# Redesigning a minibinder against an R3H domain-containing protein

The target is an R3H domain-containing protein.

Target sequence: MTEAMEYEDEQLVEEQLVEEPVEGEEDDFEDIEEEGDIAADYLEELLDIVDMDGDIDIEVRNNRIYLSVFNDDDDNEELRHLVGRHGEVLEALQELVRLSVLAGNGTRSRLILDVAGYRAERREQLEKIAADAIEKVRATGRDEHLKPLSPYERKVVHDVVAAAGLYSESEGEGPRRHVVISLPEVGA

Starting binder: RKRREKIIELFLFLNKQAKELLDYLEKKYANGKMSEREYRRLARRMLPVESAFLERYREFEERERQ

This is the structural model for those sequences.
């Protein structure tokens, strides 16, 4: 007799405690957990087969998976071979992991893979390059043309320029595509 | 053994993994489980992946021969 009353009270309390999630976010959250598990499992298996030591960290931000592979015991020395001189191996490995997720559950993953802290270190370098160019633009008033950068690298620079209150745009095609930094248009 | 031999084996293994995934995609397409447009798009994404691993393998192999 009282069981029905307890059951209804439990349901009401849970309904009140549950925040109303955005529909897309809840669905994405469930898909993203399986996506991350598949990707991490693939990476762990790959490291084991090639006899490399590494720890894998998984973080979910803005409905995107961020995977980080690192080994603090040797200051990431061995893992840097998975990055390459200009990050080209890392980019290739990222695509490989994304395809392993597709093969595992049909998901077209947008995960970001970092190895040995490369993306964090590269971001710092690009922020400094952008800051130096911004100083030159402020001092001379002339546009600054950066060397060609990848799409991700150009985004880092664009974000730095925007935060500094200057203007930037990408020019060129393919491997020649680069950022141009300029003063914002003054209400002329 | 030598660090260079391990690195060469690494890139050969990664290239093999890329080829196996390309074979998986081809099988999906051949079995009617993937459209031609989707298959071509995914296969095109894998071209630079294969090239990157193969270029690193050749670079290390050339150094060993010299």
């Amino acid at each position: 007799m009282t069981e029905a009353m307890e059951y209804e009270d439990e349901q009401l309390v849970e309904e009140q405690l549950v925040e109303e999630p955005v529909e897309g976010e809840e669905d994405d959250f469930e898909d993203i957990e399986e996506e991350g598990d598949i990707a991490a499992d693939y990476l762990e298996e790959l490291l084991d087969i090639v006899d490399m030591d590494g720890d894998i960290d998984i973080e979910v931000r803005n409905n995107r998976i961020y995977l980080s592979v690192f080994n603090d015991d040797d200051d990431n020395e061995e893992l840097r071979h998975l990055v390459g001189r200009h990050g080209e191996v890392l980019e290739a490995l990222q695509e490989l992991v994304r395809l392993s997720v597709l093969a595992g559950n049909g998901t077209r993953s947008r995960l970001i893979l970092d190895v040995a802290g490369y993306r964090a270190e590269r971001r710092e370098q690009l922020e400094k390059i952008a800051a130096d160019a911004i100083e030159k633009v402020r001092a001379t008033g002339r546009d600054e043309h950066l060397k060609p950068l990848s799409p991700y690298e150009r985004k880092v620079v664009h974000d730095v320029v925007a935060a500094a209150g200057l203007y930037s745009e990408s020019e060129g095609e393919g491997p020649r595509r680069h950022v141009v930094i300029s003063l914002p248009e003054v209400g002329a | 053994r030598k660090r260079r031999e391990k690195i060469i084996e690494l890139f050969l293994f990664l290239n093999k993994q890329a080829k196996e995934l390309l074979d998986y995609l081809e099988k999906k397409y051949a079995n009617g489980k993937m459209s031609e447009r989707e298959y071509r798009r995914l296969a095109r994404r894998m071209l630079p992946v294969e090239s990157a691993f193969l270029e690193r393998y050749r670079e290390f192999e050339e150094r060993e021969r010299q």

All structures and binding outcomes here come from computation, not from experiments.

## Arg3Tyr/Leu14Lys/Phe53Trp

This variant is predicted to weaken binding, and it cannot be placed reliably on the target. In the parent sequence, Arg3 forms a salt bridge with target Glu77, Leu14 touches target Leu46, and Phe53 covers target Val89, Ala92 and Leu96. Lysine may bring charge into a hydrophobic contact, while tryptophan may crowd one.

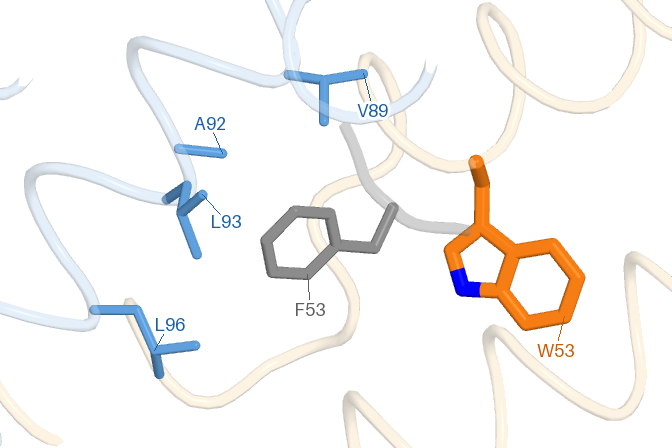
Phe53Trp, overlaid on the parent's pose near target Val89, Ala92 and Leu96, with the old side chain gray, the new one orange and target residues blue. Only one of the repeated predictions is pictured each time, with dashes for its possible hydrogen bonds; the text counts only contacts that most of the models share.

## Phe11Leu/Phe53Tyr/Arg56Ile

Computed binding goes down, with no dependable pose. All three original side chains meet target Val89. Removing Arg56 should relieve repulsion from target Arg85, but a smaller residue at 11 and a hydroxyl at 53 may suit this nonpolar patch poorly.

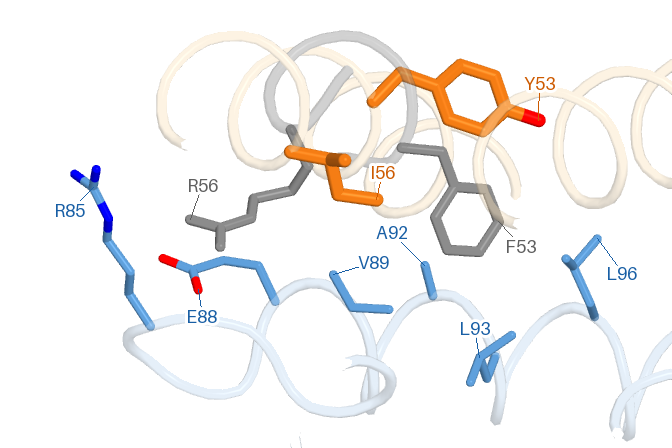
Phe53Tyr and Arg56Ile near target Arg85, Val89, Ala92 and Leu96.

## Leu10Phe/Leu14Met/Tyr24Phe/Val49Ile

These mutations are predicted to impair binding and leave the binder's position uncertain. The parent's Leu10 rests against target Val50 and Leu82, Leu14 against Leu46, Tyr24 against Ala103, and Val49 against Ala92 and Glu95. Every replacement is hydrophobic, so shape may be the problem.

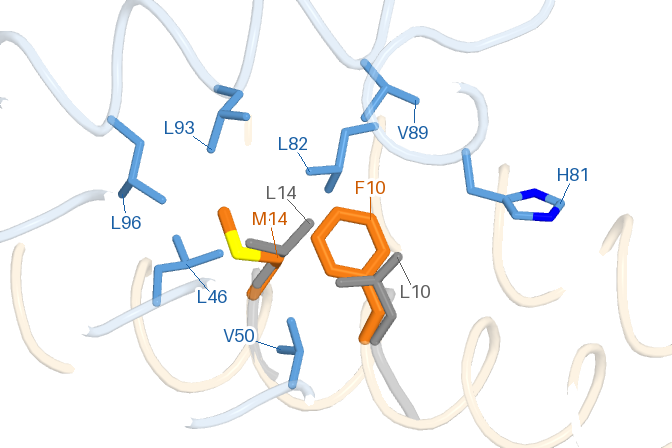
Leu10Phe and Leu14Met, overlaid on the parent's pose near target Leu46, Val50 and Leu82.

## Phe11Ala/Leu14Met/Ala18Phe/Val49Ile

Binding is predicted to weaken, and no clear arrangement emerges. Alanine removes the ring that met target Val89, while Ala18Phe adds one where the parent only grazes target Leu96. Leu14Met and Val49Ile recur, though neither is tested alone.

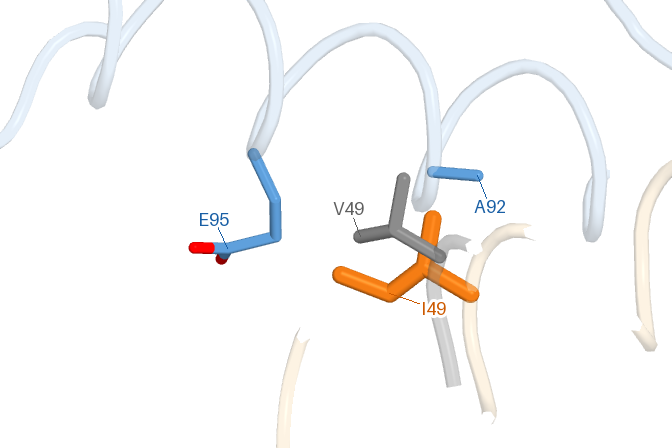
Val49Ile, overlaid on the parent's pose beside target Ala92 and Glu95.

## Phe13Tyr/Met46Leu/Val49Pro/Arg56Gly

Computed binding falls, without a trustworthy model of the complex. The parent's Phe13 contacts target Leu46 and Ile49, and Met46 contacts target Leu99. Proline and glycine both tend to destabilize helices, so the changes at 49 and 56 could disturb the binder's second helix.

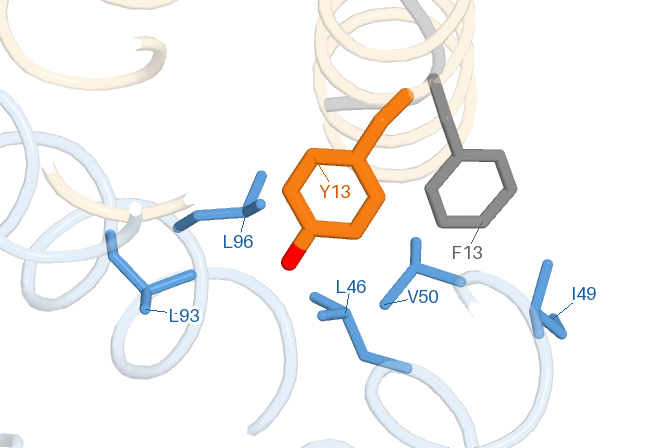
Phe13Tyr, overlaid on the parent's pose near target Leu46, Ile49 and Val50.

## Ile7Gln/Leu42Met/Arg45Tyr/Glu59Ala

This combination is predicted to impair binding, and its pose is unresolved. Tyrosine cannot keep Arg45's salt bridge to target Glu95, and glutamine replaces the nonpolar Ile7 beside target His81. The binder's Leu42 and Glu59 had only marginal contacts to lose.

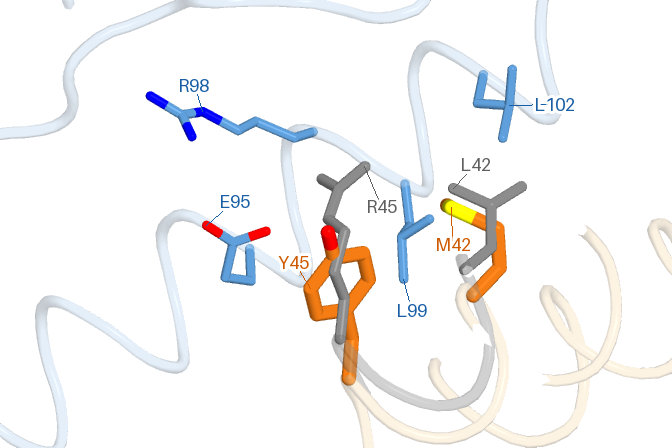
Arg45Tyr and Leu42Met, overlaid on the parent's pose near target Glu95, Arg98, Leu99 and Leu102.

## Lys6Glu/Ala18Lys/Tyr24Trp/Arg56Glu

The variant is predicted to weaken binding and finds no convincing placement, so the starting binder remains the parent. Its Lys6 hydrogen-bonds to the backbone of target Asp51 and pairs with target Glu78. Glutamate would probably be repelled there, although the lysine near target Leu96 or the other mutations may also contribute.

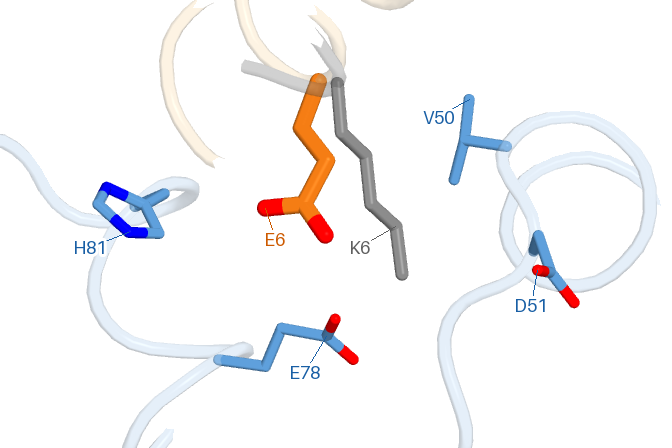
Lys6Glu, overlaid on the parent's pose near target Asp51 and Glu78.

## Lys6Arg/Phe13Tyr/Ala52Val

Computed binding goes up sharply, and this becomes the parent sequence. Arg6 keeps the backbone hydrogen bond to target Asp51 and the salt bridge to Glu78, while Tyr13 preserves contact with target Leu46 and Ile49. Where Ala52 only brushed the surface, valine nestles against target Glu88, Val89 and Ala92. Filling that gap plausibly helps. Phe13Tyr's presence here suggests that its earlier companions caused the earlier decline.

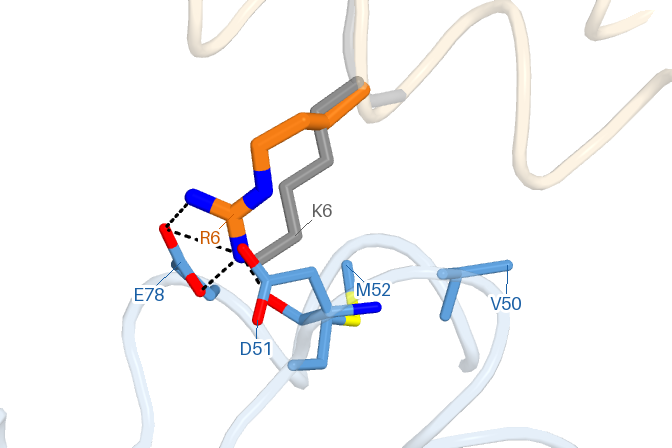
Lys6Arg near target Asp51 and Glu78, with the old binder overlaid on the new pose.

## Tyr24Phe/Leu25Phe/Leu42Tyr/Arg45Lys

These mutations are predicted to improve binding and are carried forward. Phe24 stays against target Ala103. Leu25 had skimmed target Leu102, whereas phenylalanine spans Leu99, Leu102 and Ala103. The binder's Tyr42 adds target Leu102 to its Leu99 contact.

Lys45 gives up both the salt bridge to target Glu95 and the repulsion from target Arg98, and the binder's Glu38 loses its pairing with target Arg108. Broader hydrophobic coverage seems to outweigh the lost salt bridges.

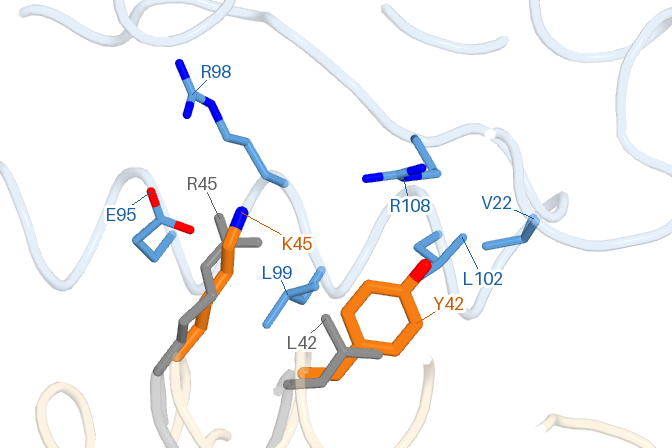
Leu42Tyr and Arg45Lys near target Glu95, Arg98, Leu99 and Leu102.

## Arg37Tyr/Phe53Leu

This pair is predicted to weaken binding greatly. Phe53 lay against target Ala92 and Leu96, but leucine scarcely reaches Leu96. The binder's Leu14, Met46 and Val49 now meet that residue, while Val52 loses target Ala92. Position 37 gains only a glancing contact with target Leu17, making the missing ring the likelier cause.

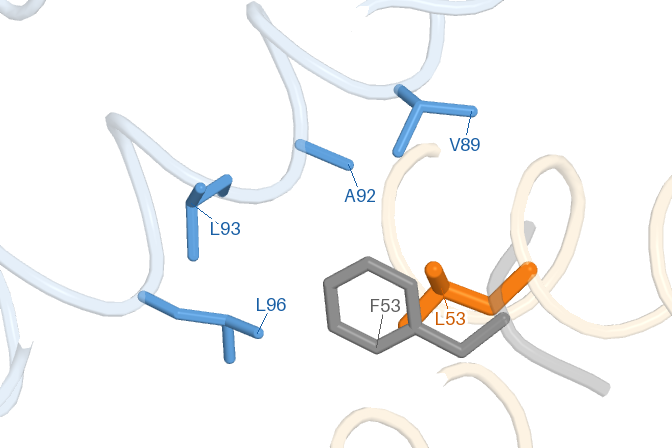
Phe53Leu near target Val89, Ala92 and Leu96.

## Ile7Pro/Leu54Ala

Binding is predicted to strengthen, giving a new parent sequence. Proline keeps isoleucine's contact with target His81, which the binder's Leu10 now also reaches. Position 54 makes no lasting target contact in either form. Proline may be tolerated because it sits near the start of the first helix, but the contacts do not clearly explain the gain.

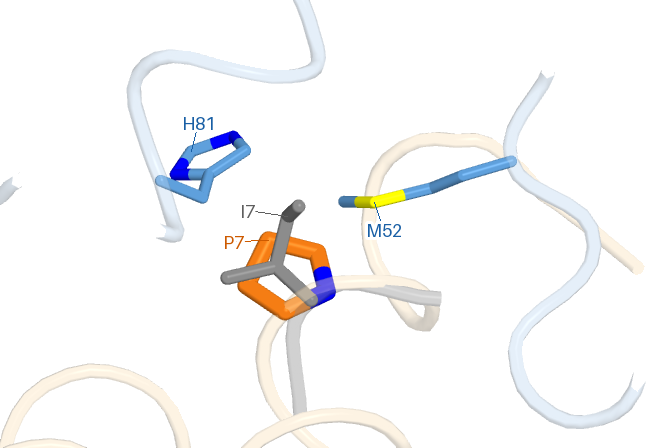
Ile7Pro near target Met52 and His81.

## Pro7Ala/Phe11Met/Ala18Glu/Phe25Asn

Computed binding drops steeply, and the pose becomes unreliable. Asparagine puts a small polar group where Phe25 covered target Leu99, Leu102 and Ala103, and Glu18 adds charge near target Leu96. The rings that met target His81 and Val89 also disappear, so several losses may combine.

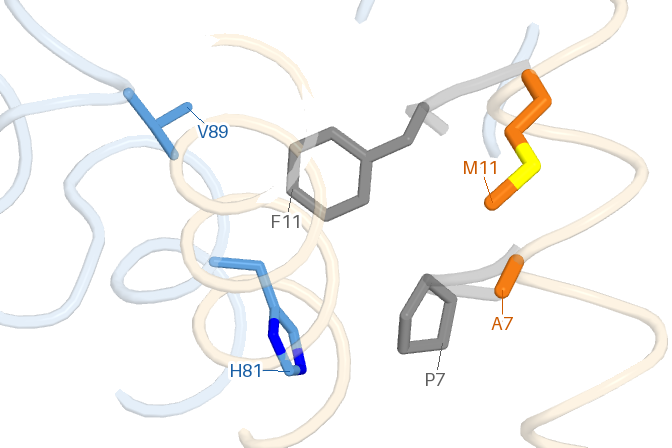
Phe11Met and Pro7Ala, overlaid on the parent's pose near target His81 and Val89.

## Leu14Phe/Ala18Leu/Phe25Ile/Lys45Gln

This variant is predicted to impair binding severely, leaving no credible pose. Larger residues at 14 and 18 may crowd target Leu46 and Leu96, while isoleucine may not match Phe25's reach. Lys45 had only faint contact with target Glu95 and Leu99.

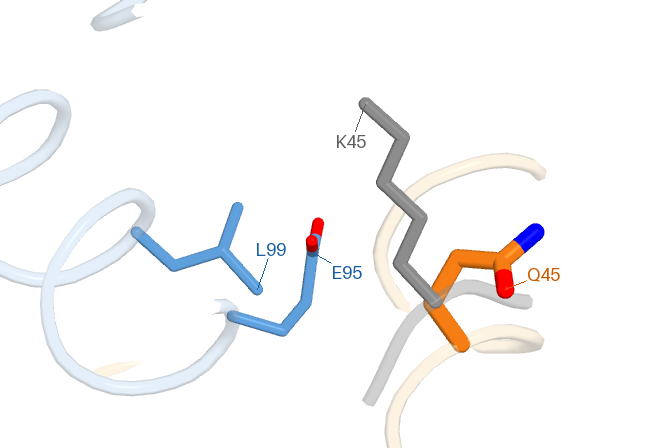
Lys45Gln, overlaid on the parent's pose near target Glu95 and Leu99.

## Arg1His/Tyr42Met/Val52Ala

Computed binding goes down substantially. Methionine at binder position 42 keeps target Leu99 but loses Leu102. Ala52 only grazes target Ala92, giving up valine's fit against Glu88 and Val89, and the binder's Phe60 loses target His81. Position 1 stays off the interface, which points to reduced packing at 42, 52 or both.

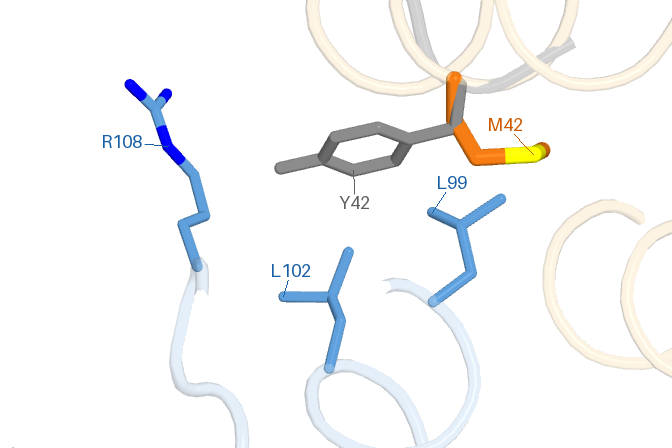
Tyr42Met near target Leu99, Leu102 and Arg108.

## Arg3Gln/Leu10Ile/Phe11Leu/Phe25Tyr

Binding is predicted to weaken markedly, with no well-defined placement. Glutamine cannot keep Arg3's salt bridge, now with target Glu78. The other mutations look conservative, but they reshape the contact with target Val50, His81 and Leu82, shrink the one with Val89, and add a hydroxyl near Leu99. Any could matter.

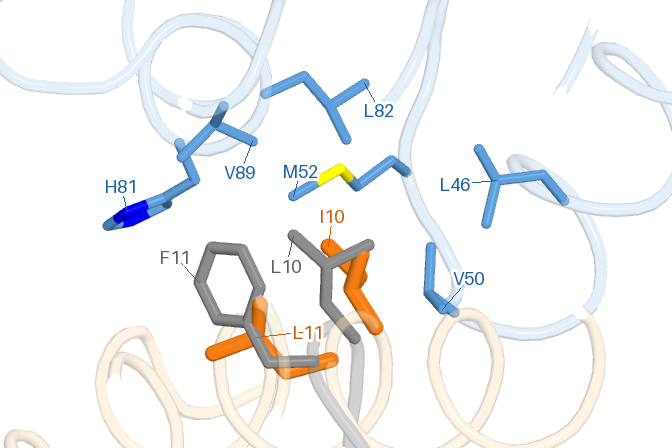
Leu10Ile and Phe11Leu, overlaid on the parent's pose near target Val50, His81, Leu82 and Val89.

## Arg1Thr/Pro7Asp/Glu9Ile/Lys45Tyr

These mutations are predicted to impair binding heavily, even though Asp7 gains a hydrogen bond to target His81. Ile9 only skirts target Ile49 and Val50, and Tyr45 hardly meets target Glu95. Elsewhere, the binder's Gln17 loses its hydrogen bond to target Tyr42, and Phe60 loses target His81. These losses may outweigh the new contacts.

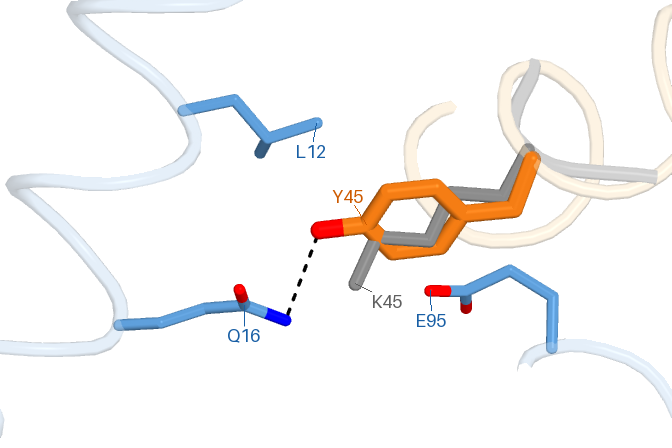
Lys45Tyr near target Leu12, Gln16 and Glu95, with the old binder overlaid on the new pose.

## Glu9Phe/Asp23Ala/Arg41Glu/Phe60Tyr

This variant is predicted to strengthen binding and becomes the parent sequence. Glu9 had no stable contact, whereas phenylalanine settles against target Ile49 and Val50. Glu41 turns repulsion from target Arg108 into a salt bridge, although the binder's Lys45 now lies near that arginine. Tyr60 keeps the ring contact with target His81 and adds a hydrogen bond. Position 23 stays off the interface, and each of the other three changes may help.

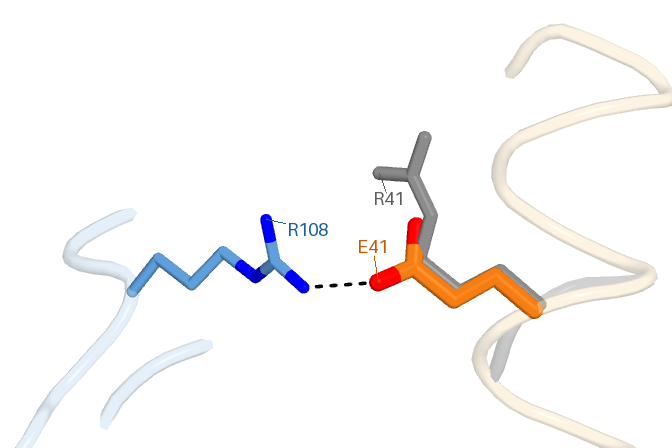
Arg41Glu beside target Arg108.

## What this target wants from a binder

The last variant is the best overall, with a confidently modelled interface and far stronger predicted binding than the starting design.

Final binder: RKRRERPIFLFLYLNKQAKELLAFFEKKYANGKMSEREYREYARKMLPVESVFAERYREYEERERQ

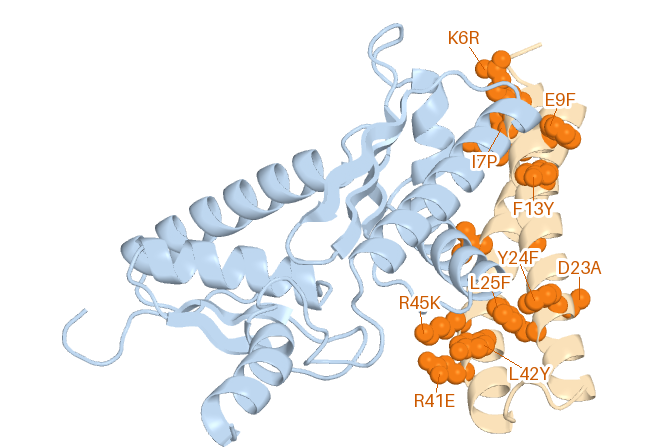
The final complex, with the target pale blue, the binder pale orange and side chains that differ from the start as orange spheres.

The predictions favor close hydrophobic coverage of the target's helices, though most mutations were judged only in groups. The binder's Phe9, Leu10, Tyr13 and Leu14 cover target Leu46, Ile49, Val50 and Leu82. Phe11, Val49, Val52 and Phe53 cover target Val89, Ala92 and Leu96. Leu21, Met46 and aromatic rings at 24, 25 and 42 cover target Leu99, Leu102 and Ala103.

Around these patches, the predictions favor complementary charge: arginine at binder position 6 for target Asp51 and Glu78, and glutamate at 41 for target Arg108. Arg56 pairs with target Glu88, while Pro7 and Tyr60 meet target His81.

The models argue against a negative charge at binder position 6, larger residues at 18, and proline or glycine within the second helix. Every variant replacing Leu10, Phe11, Leu14, Val49, Phe53 or Arg56 is predicted to bind less well, as is every one replacing Phe25, Tyr42 or Val52 once introduced. At the hydrophobic positions, the predictions appear to favor a specific shape, so even similar side chains deserve caution.